How does a nanobody grip a helical surface where greasy and charged side chains sit side by side? On 4-carboxymuconolactone decarboxylase from Pseudomonadota, the site mixes leucines and alanines with acids, amides and a lysine. A binder has to cover the hydrocarbon without leaving polar groups stranded.

Target sequence: MSDSAFDDNERFLAGLALRKQVLGESHVERSMTAALDDPFLRPIQQMTVEFGWGQVWNRPGLPLKVRSFLSVAFLAALGKHAELRTHIRGALNNGATPEELSEVLLQAAVYCGMPVGLECFRIAKEVLDERPTE

Starting nanobody: QVQLVESGGGLVQAGGSLRLSCAASGSIDNIILSGWYRQAPGKQRELVATILNNGNTYYADSVKGRFTISRDNAKNTVYLQMNSLKPEDTAVYYCRHLIIRGGYLSFYWGQGTQVTVSS

Structure prediction before any mutation:
């Protein structure tokens, strides 16, 4: 029997690979390592990877970039700013341009409120400013 | 369309070795996960080994230390090196890839290759 902190079933492994592809290796490694160090965090990480990524994100019905746009819009609307930063980085990793991100956040602003839009643009600008200059 | 072509199966004596290959061809943006499965007669298909695009590998307990999964990204090919083979390793072996194609994600299966280990 493997002595793993997680259930390394098929769905979990597919979810882990996809999460790393979208959100970046180092970000995911930090989250997984935190769960290895703190058993309280393991169940939510197992569910995030297995069901969020391995079940929903892994579905073939939408392009990955579109799933990133949906995630950005939902997190902006909910005010989940740490997760919003992570998923803006994920959208960029999936080939989103800054222009496409601004369109998504404009849509969120119109449907969810201008203060939401203004705040999320500031957050997106901070993430874009993290990127290396070409 | 994506096609998976498996090779390297056959008959081998116990204690011997085989190397399976699974080459993926077609329009592929990225292969983010690859795996080998096996199915013995009358049994359910089981996961044998998995390799992620970052190189991390995972193995079923029954094959740890004997089997090695590896990948050549330039050729879109995954390998299974099977050493110290036992009669209970007899099965049809299938490869599976999780592939990004045109921005979409899907699993693709090979046709299977027979591995028979005699006493």

Residues are numbered sequentially along each chain, not by an antibody scheme. Every structure and outcome here comes from computer modelling, with nothing measured in the lab. Each variant is built from, and compared with, the best design so far, called the working design.

## Variant 1: L52V, Y58H, I100V

What happens when L52V and Y58H in CDR2 are combined with I100V in CDR3?

Prediction: Binding is much weaker. In the starting design, Leu52 rests on the target's Leu16 and Ala17, Tyr58 on its Asp8 and Leu13, and Ile100 on its Gln21 and Leu64. The variant has no reliable pose. All three replacements are smaller and may leave gaps, but none can be blamed individually.

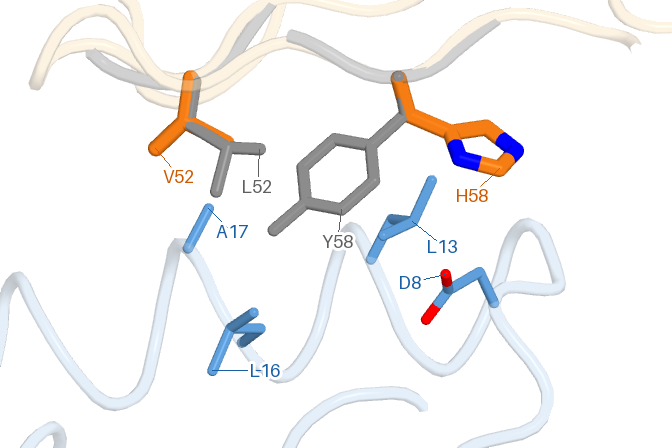
Y58H and L52V laid onto the earlier pose, with old side chains gray, new ones orange, and target Asp8, Leu13, Leu16 and Ala17 blue. These views use one predicted model apiece and draw its polar contacts as dashes; the description keeps to bonds found in a majority of the models.

## Variant 2: I32L, L52K, N54H

How does the nanobody respond to I32L in CDR1 with L52K and N54H in CDR2?

Prediction: A large loss follows. Ile32 ordinarily touches the target's Leu18 and Gln21, and Asn54 hydrogen-bonds to its Glu25, but the variant cannot be placed with confidence. Putting a charged lysine against the target's nonpolar Leu16 and Ala17 is one plausible cost among the three edits.

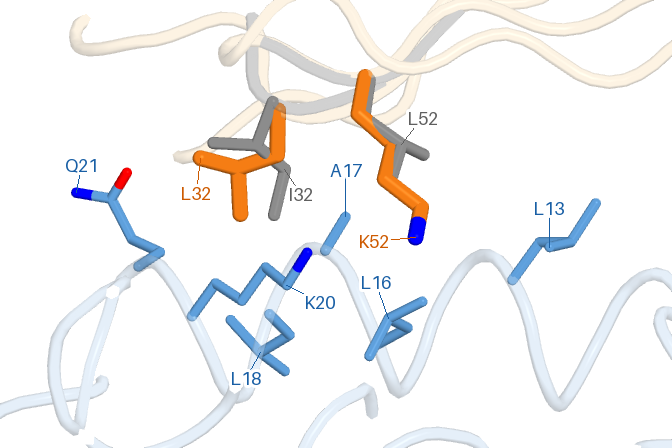
L52K and I32L laid onto the earlier pose, near target Leu16, Ala17, Leu18 and Gln21.

## Variant 3: L105G

What does removing a CDR3 side chain with L105G do?

Prediction: The modelled interaction gets stronger. Leu105 lies against the target's Leu18 and Asn58, whereas glycine only grazes its Asn58 and Leu64. The binder's Ile32 gains contact with target Ala17, while its Leu33, Leu52 and Ile100 each lose a contact. Those changes do not readily explain the gain; leucine may be an awkward fit. L105G enters the working design.

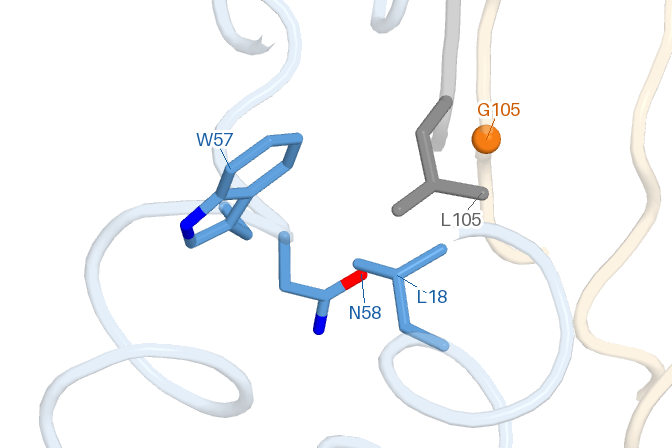
L105G beside target Leu18, Trp57 and Asn58.

## Variant 4: L33I

Does swapping isomers with L33I in CDR1 matter?

Prediction: It ranks far lower. Leu33 sits on the target's Leu13 and Ala17, and with isoleucine no dependable pose emerges. The two are similarly greasy, so shape is the likelier cause: isoleucine branches right beside the backbone, where there may be little room.

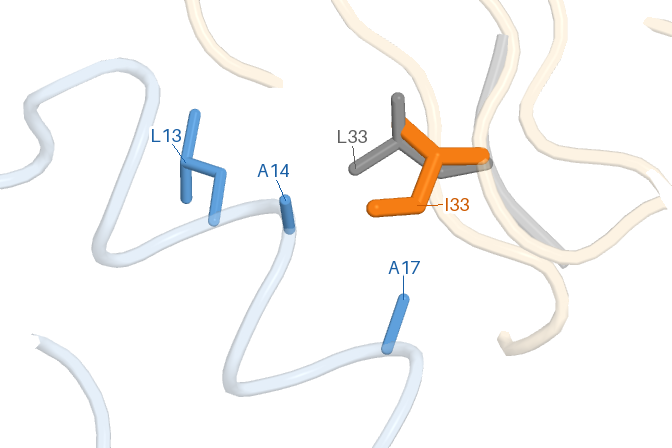
L33I laid onto the earlier pose, facing target Leu13, Ala14 and Ala17.

## Variant 5: N54F, L98H, Y104V

What comes of N54F in CDR2 together with L98H and Y104V in CDR3?

Prediction: The trio is expected to weaken binding sharply. Phe54 leans on the target's Lys20 and Glu25, giving up asparagine's hydrogen bonds to Glu25 and Glu29. His98 exchanges packing on target Ala14 for a hydrogen bond to target Asn58. Val104 touches the target's Pro60 and Pro63, where tyrosine covers Leu62 and Pro63. New contacts form elsewhere, but the binder's Ile100 loses target Gln21. The separate costs remain unknown.

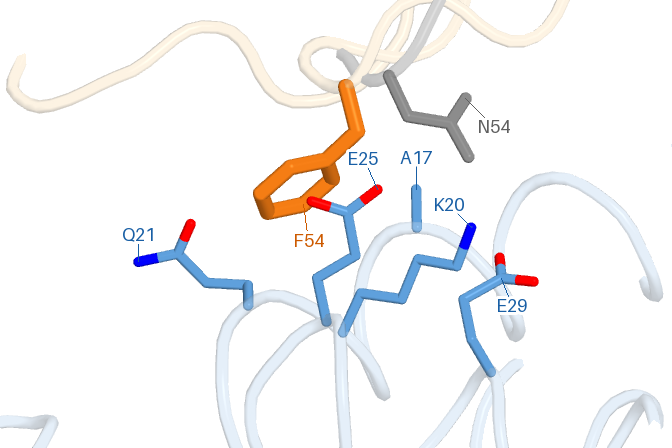
N54F among target Lys20, Gln21, Glu25 and Glu29.

## Variant 6: I100Y

What if I100Y puts an aromatic ring in CDR3?

Prediction: The modelled interaction gets much weaker. Ile100 nestles against the target's Gln21, while the tyrosine variant finds no convincing pose. A long, rigid ring may not fit the space that isoleucine occupies.

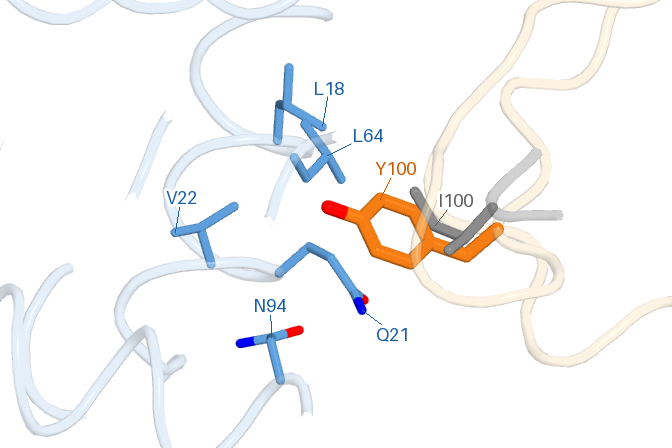
I100Y laid onto the earlier pose, near target Leu18, Gln21, Val22 and Leu64.

## Variant 7: N30K, L33Y, N54D

How do N30K and L33Y in CDR1 fare alongside N54D in CDR2?

Prediction: Together they bring a gain. Lys30 keeps asparagine's hydrogen bond to the target's Gln21. Tyr33 covers the target's Leu13 and Ala14 instead of Leu13 and Ala17. Asp54 trades hydrogen bonds with the target's Glu25 and Glu29 for a salt bridge to its Lys20, despite the like charge of Glu29 nearby. The charge pair could help, though this variant cannot divide the credit. All three edits are carried forward.

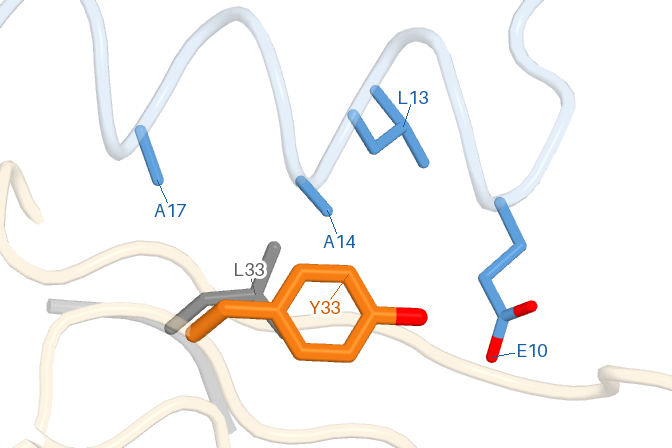
L33Y over target Glu10, Leu13, Ala14 and Ala17.

## Variant 8: Y58V

What is the effect of Y58V in CDR2?

Prediction: Binding weakens. Like tyrosine, the binder's Val58 touches the target's Asp8 and Leu13, and it adds Met1. Its smaller surface probably covers the patch less well. The binder's Asp54 also ends up near another acid, target Glu25.

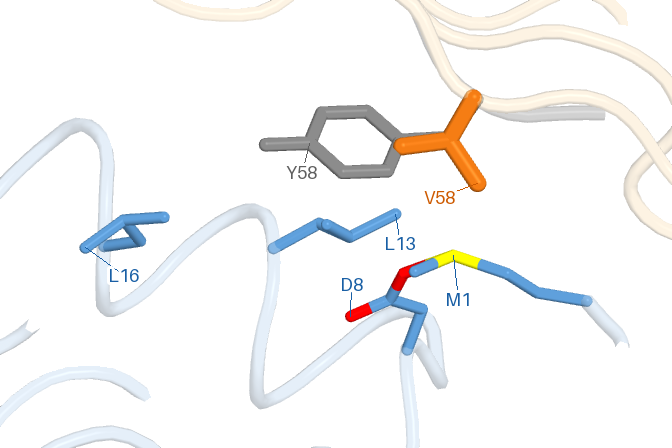
Y58V near target Met1, Asp8, Leu13 and Leu16.

## Variant 9: S106V

Does S106V in CDR3 make a difference?

Prediction: The ranking is essentially unchanged. Ser106 only brushes the target's Pro60, and valine makes no lasting target contact, although the binder's Tyr104 now reaches that proline. Position 106 seems peripheral, and serine stays.

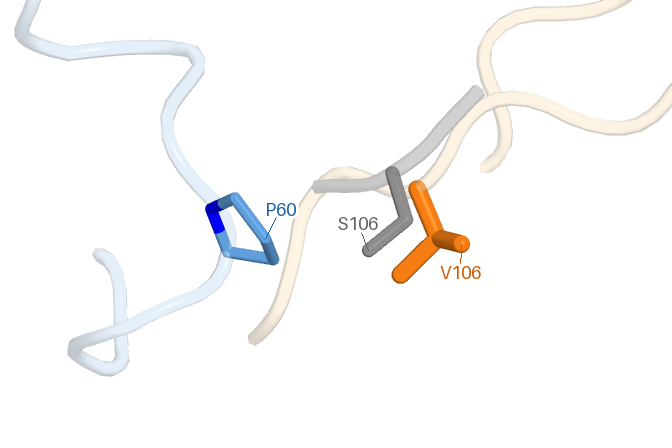
S106V with target Pro60.

## Variant 10: D54R, L98F, G105T

What follows from D54R in CDR2 plus L98F and G105T in CDR3?

Prediction: This variant ranks far lower. In the working design, Asp54 pairs with the target's Lys20, Leu98 now rests on its Asn58, and Gly105 makes only glancing contacts. With the edits, the pose is uncertain. Arginine might repel Lys20, or the larger CDR3 side chains might crowd the interface.

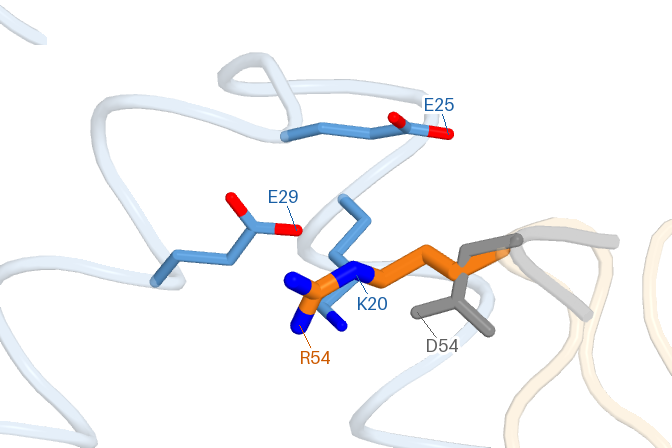
D54R laid onto the earlier pose, beside target Lys20, Glu25 and Glu29.

## Variant 11: L98T

What does the smaller, more polar side chain of L98T do in CDR3?

Prediction: It causes a large loss. Threonine hardly reaches the target's Asn58, against which leucine packs. The binder's Phe107 also loses target Ala14, although its Tyr104 gains target Pro60. Leucine's bulk may both fill the gap and support neighboring side chains.

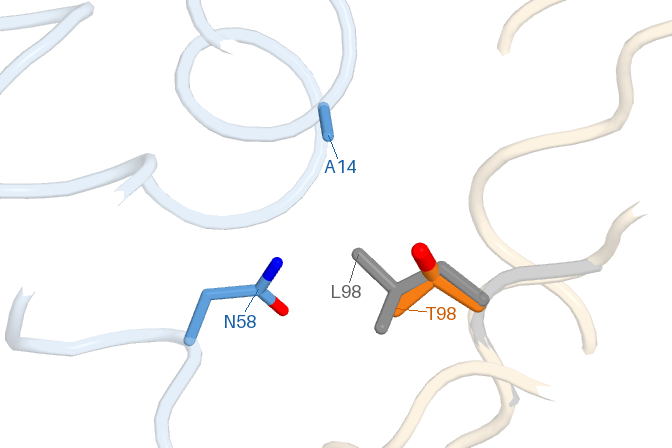
L98T near target Ala14 and Asn58.

## Variant 12: D54N

What happens when D54N alone restores the original CDR2 asparagine?

Prediction: The modelled interaction gets weaker. Asparagine hydrogen-bonds to the target's Glu25 and lies against it, but the salt bridge to target Lys20 is gone. Because the two side chains are nearly the same size, this suggests that the negative charge is worth having, even close to target Glu29.

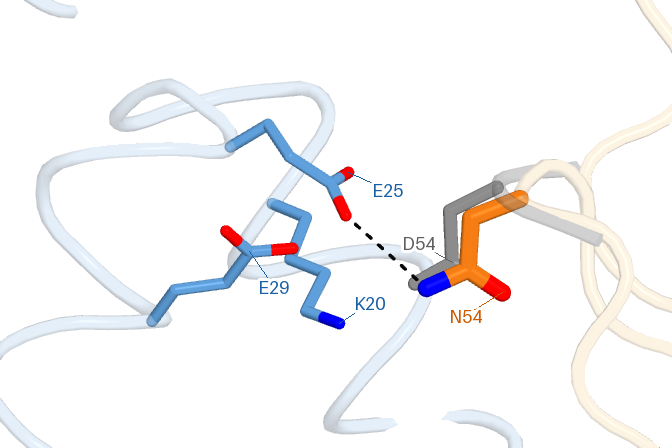
D54N among target Lys20, Glu25 and Glu29.

## Variant 13: Y58R

How does Y58R, a positive charge in CDR2, compare with tyrosine?

Prediction: The design ranks lower. The binder's Arg58 forms a salt bridge with the target's Asp8 and touches its Met1 and Leu13. That pairing apparently does not replace tyrosine's packing on Asp8 and Leu13. With valine also falling short, the broad ring looks like the useful feature.

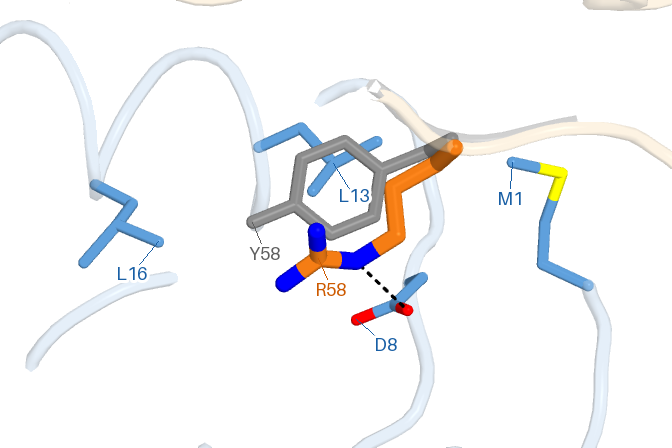
Y58R near target Met1, Asp8, Leu13 and Leu16.

## Variant 14: L98S

What does serine do in CDR3 with L98S?

Prediction: Binding weakens greatly. Leucine's packing on the target's Asn58 dwindles to a faint touch, and a new contact between binder Ile100 and target Leu64 does not compensate. As with threonine, a short polar side chain seems to leave this space underfilled.

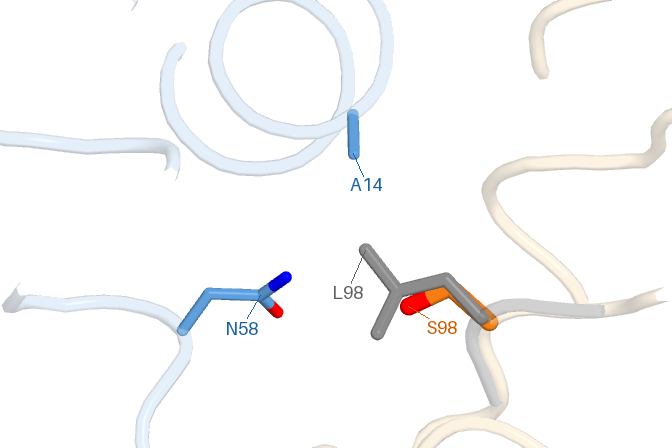
L98S near target Ala14 and Asn58.

## Variant 15: G105F

What results from giving CDR3 a ring with G105F?

Prediction: The outcome is a loss. Glycine skims the target's Asn58, Pro60 and Leu64, whereas phenylalanine presses on its Leu18, Gln21 and Leu64. Added contact need not mean a better fit: like leucine earlier, the ring may be too bulky to settle comfortably.

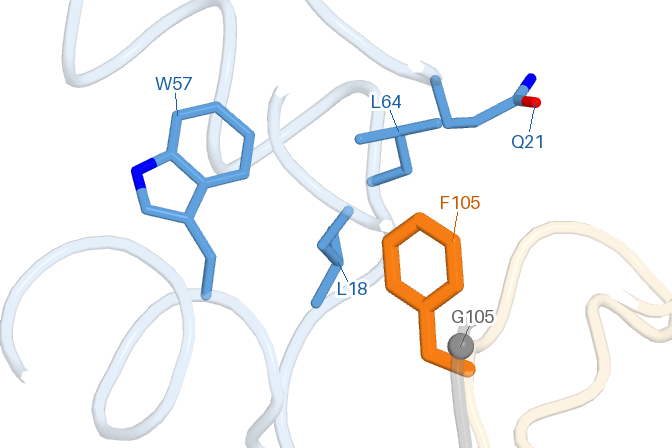
G105F among target Leu18, Gln21, Trp57 and Leu64.

## Variant 16: G105V

And what does G105V do at the same position?

Prediction: It strengthens binding. Valine replaces glycine's light touches with packing on the target's Leu18 and Asn58. The binder's Leu52 also regains target Ala17, and its Ile100 regains target Leu64. Valine meets the same partners as the original leucine, so its compactness may let it fill the space without crowding. G105V is kept.

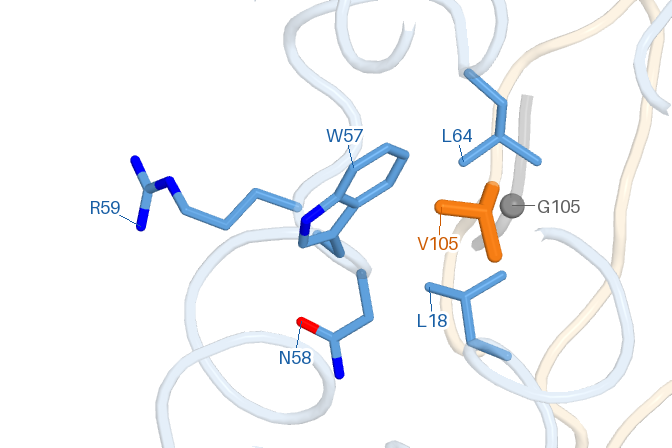
G105V among target Leu18, Trp57, Asn58, Arg59 and Leu64.

## The resulting design

Variant 16 is the best overall, carrying N30K, L33Y, N54D and L105V relative to the start. It is predicted to bind far more strongly than the starting nanobody, with a confidently modelled interface.

Final nanobody: QVQLVESGGGLVQAGGSLRLSCAASGSIDKIIYSGWYRQAPGKQRELVATILNDGNTYYADSVKGRFTISRDNAKNTVYLQMNSLKPEDTAVYYCRHLIIRGGYVSFYWGQGTQVTVSS

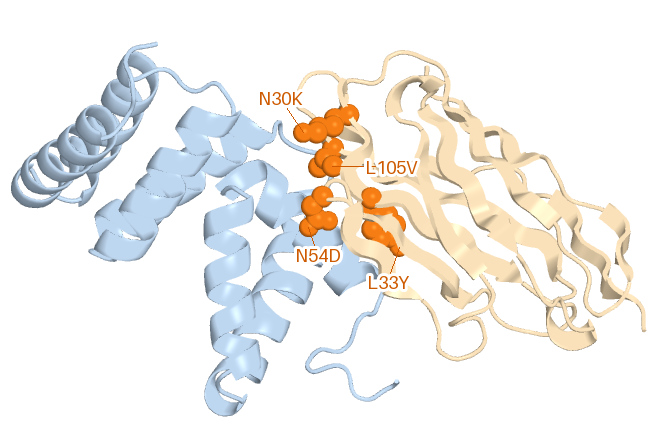
The whole final complex, with the target pale blue, the binder pale orange, and side chains that differ from the start as orange spheres.

## What does this target want from a binder?

The predictions favor closely fitted nonpolar side chains along the target's helical stretch from Leu13 to Gln21. The binder supplies Ile32, Tyr33, Leu52 and Ile100, with Tyr58 covering target Asp8 and Leu13. Against the target's Asn58, they favor leucine at binder position 98 and a compact valine at 105.

Among polar contacts, the models prefer aspartate to asparagine at binder position 54, facing target Lys20. Lys30 hydrogen-bonds to target Gln21, though its own contribution is untested. The binder's Tyr37 and Arg96 engage target Glu10, and its Gly103 makes a backbone hydrogen bond with target Leu64; these three appear in both the starting and final designs but are never edited.

In the binder, the predictions argue against isoleucine at 33, valine or arginine at 58, short polar residues at 98, tyrosine at 100, and leucine or phenylalanine at 105. Position 106 appears indifferent to serine or valine. Across this site, they favor a side chain of the right size and shape over one that simply adds contacts.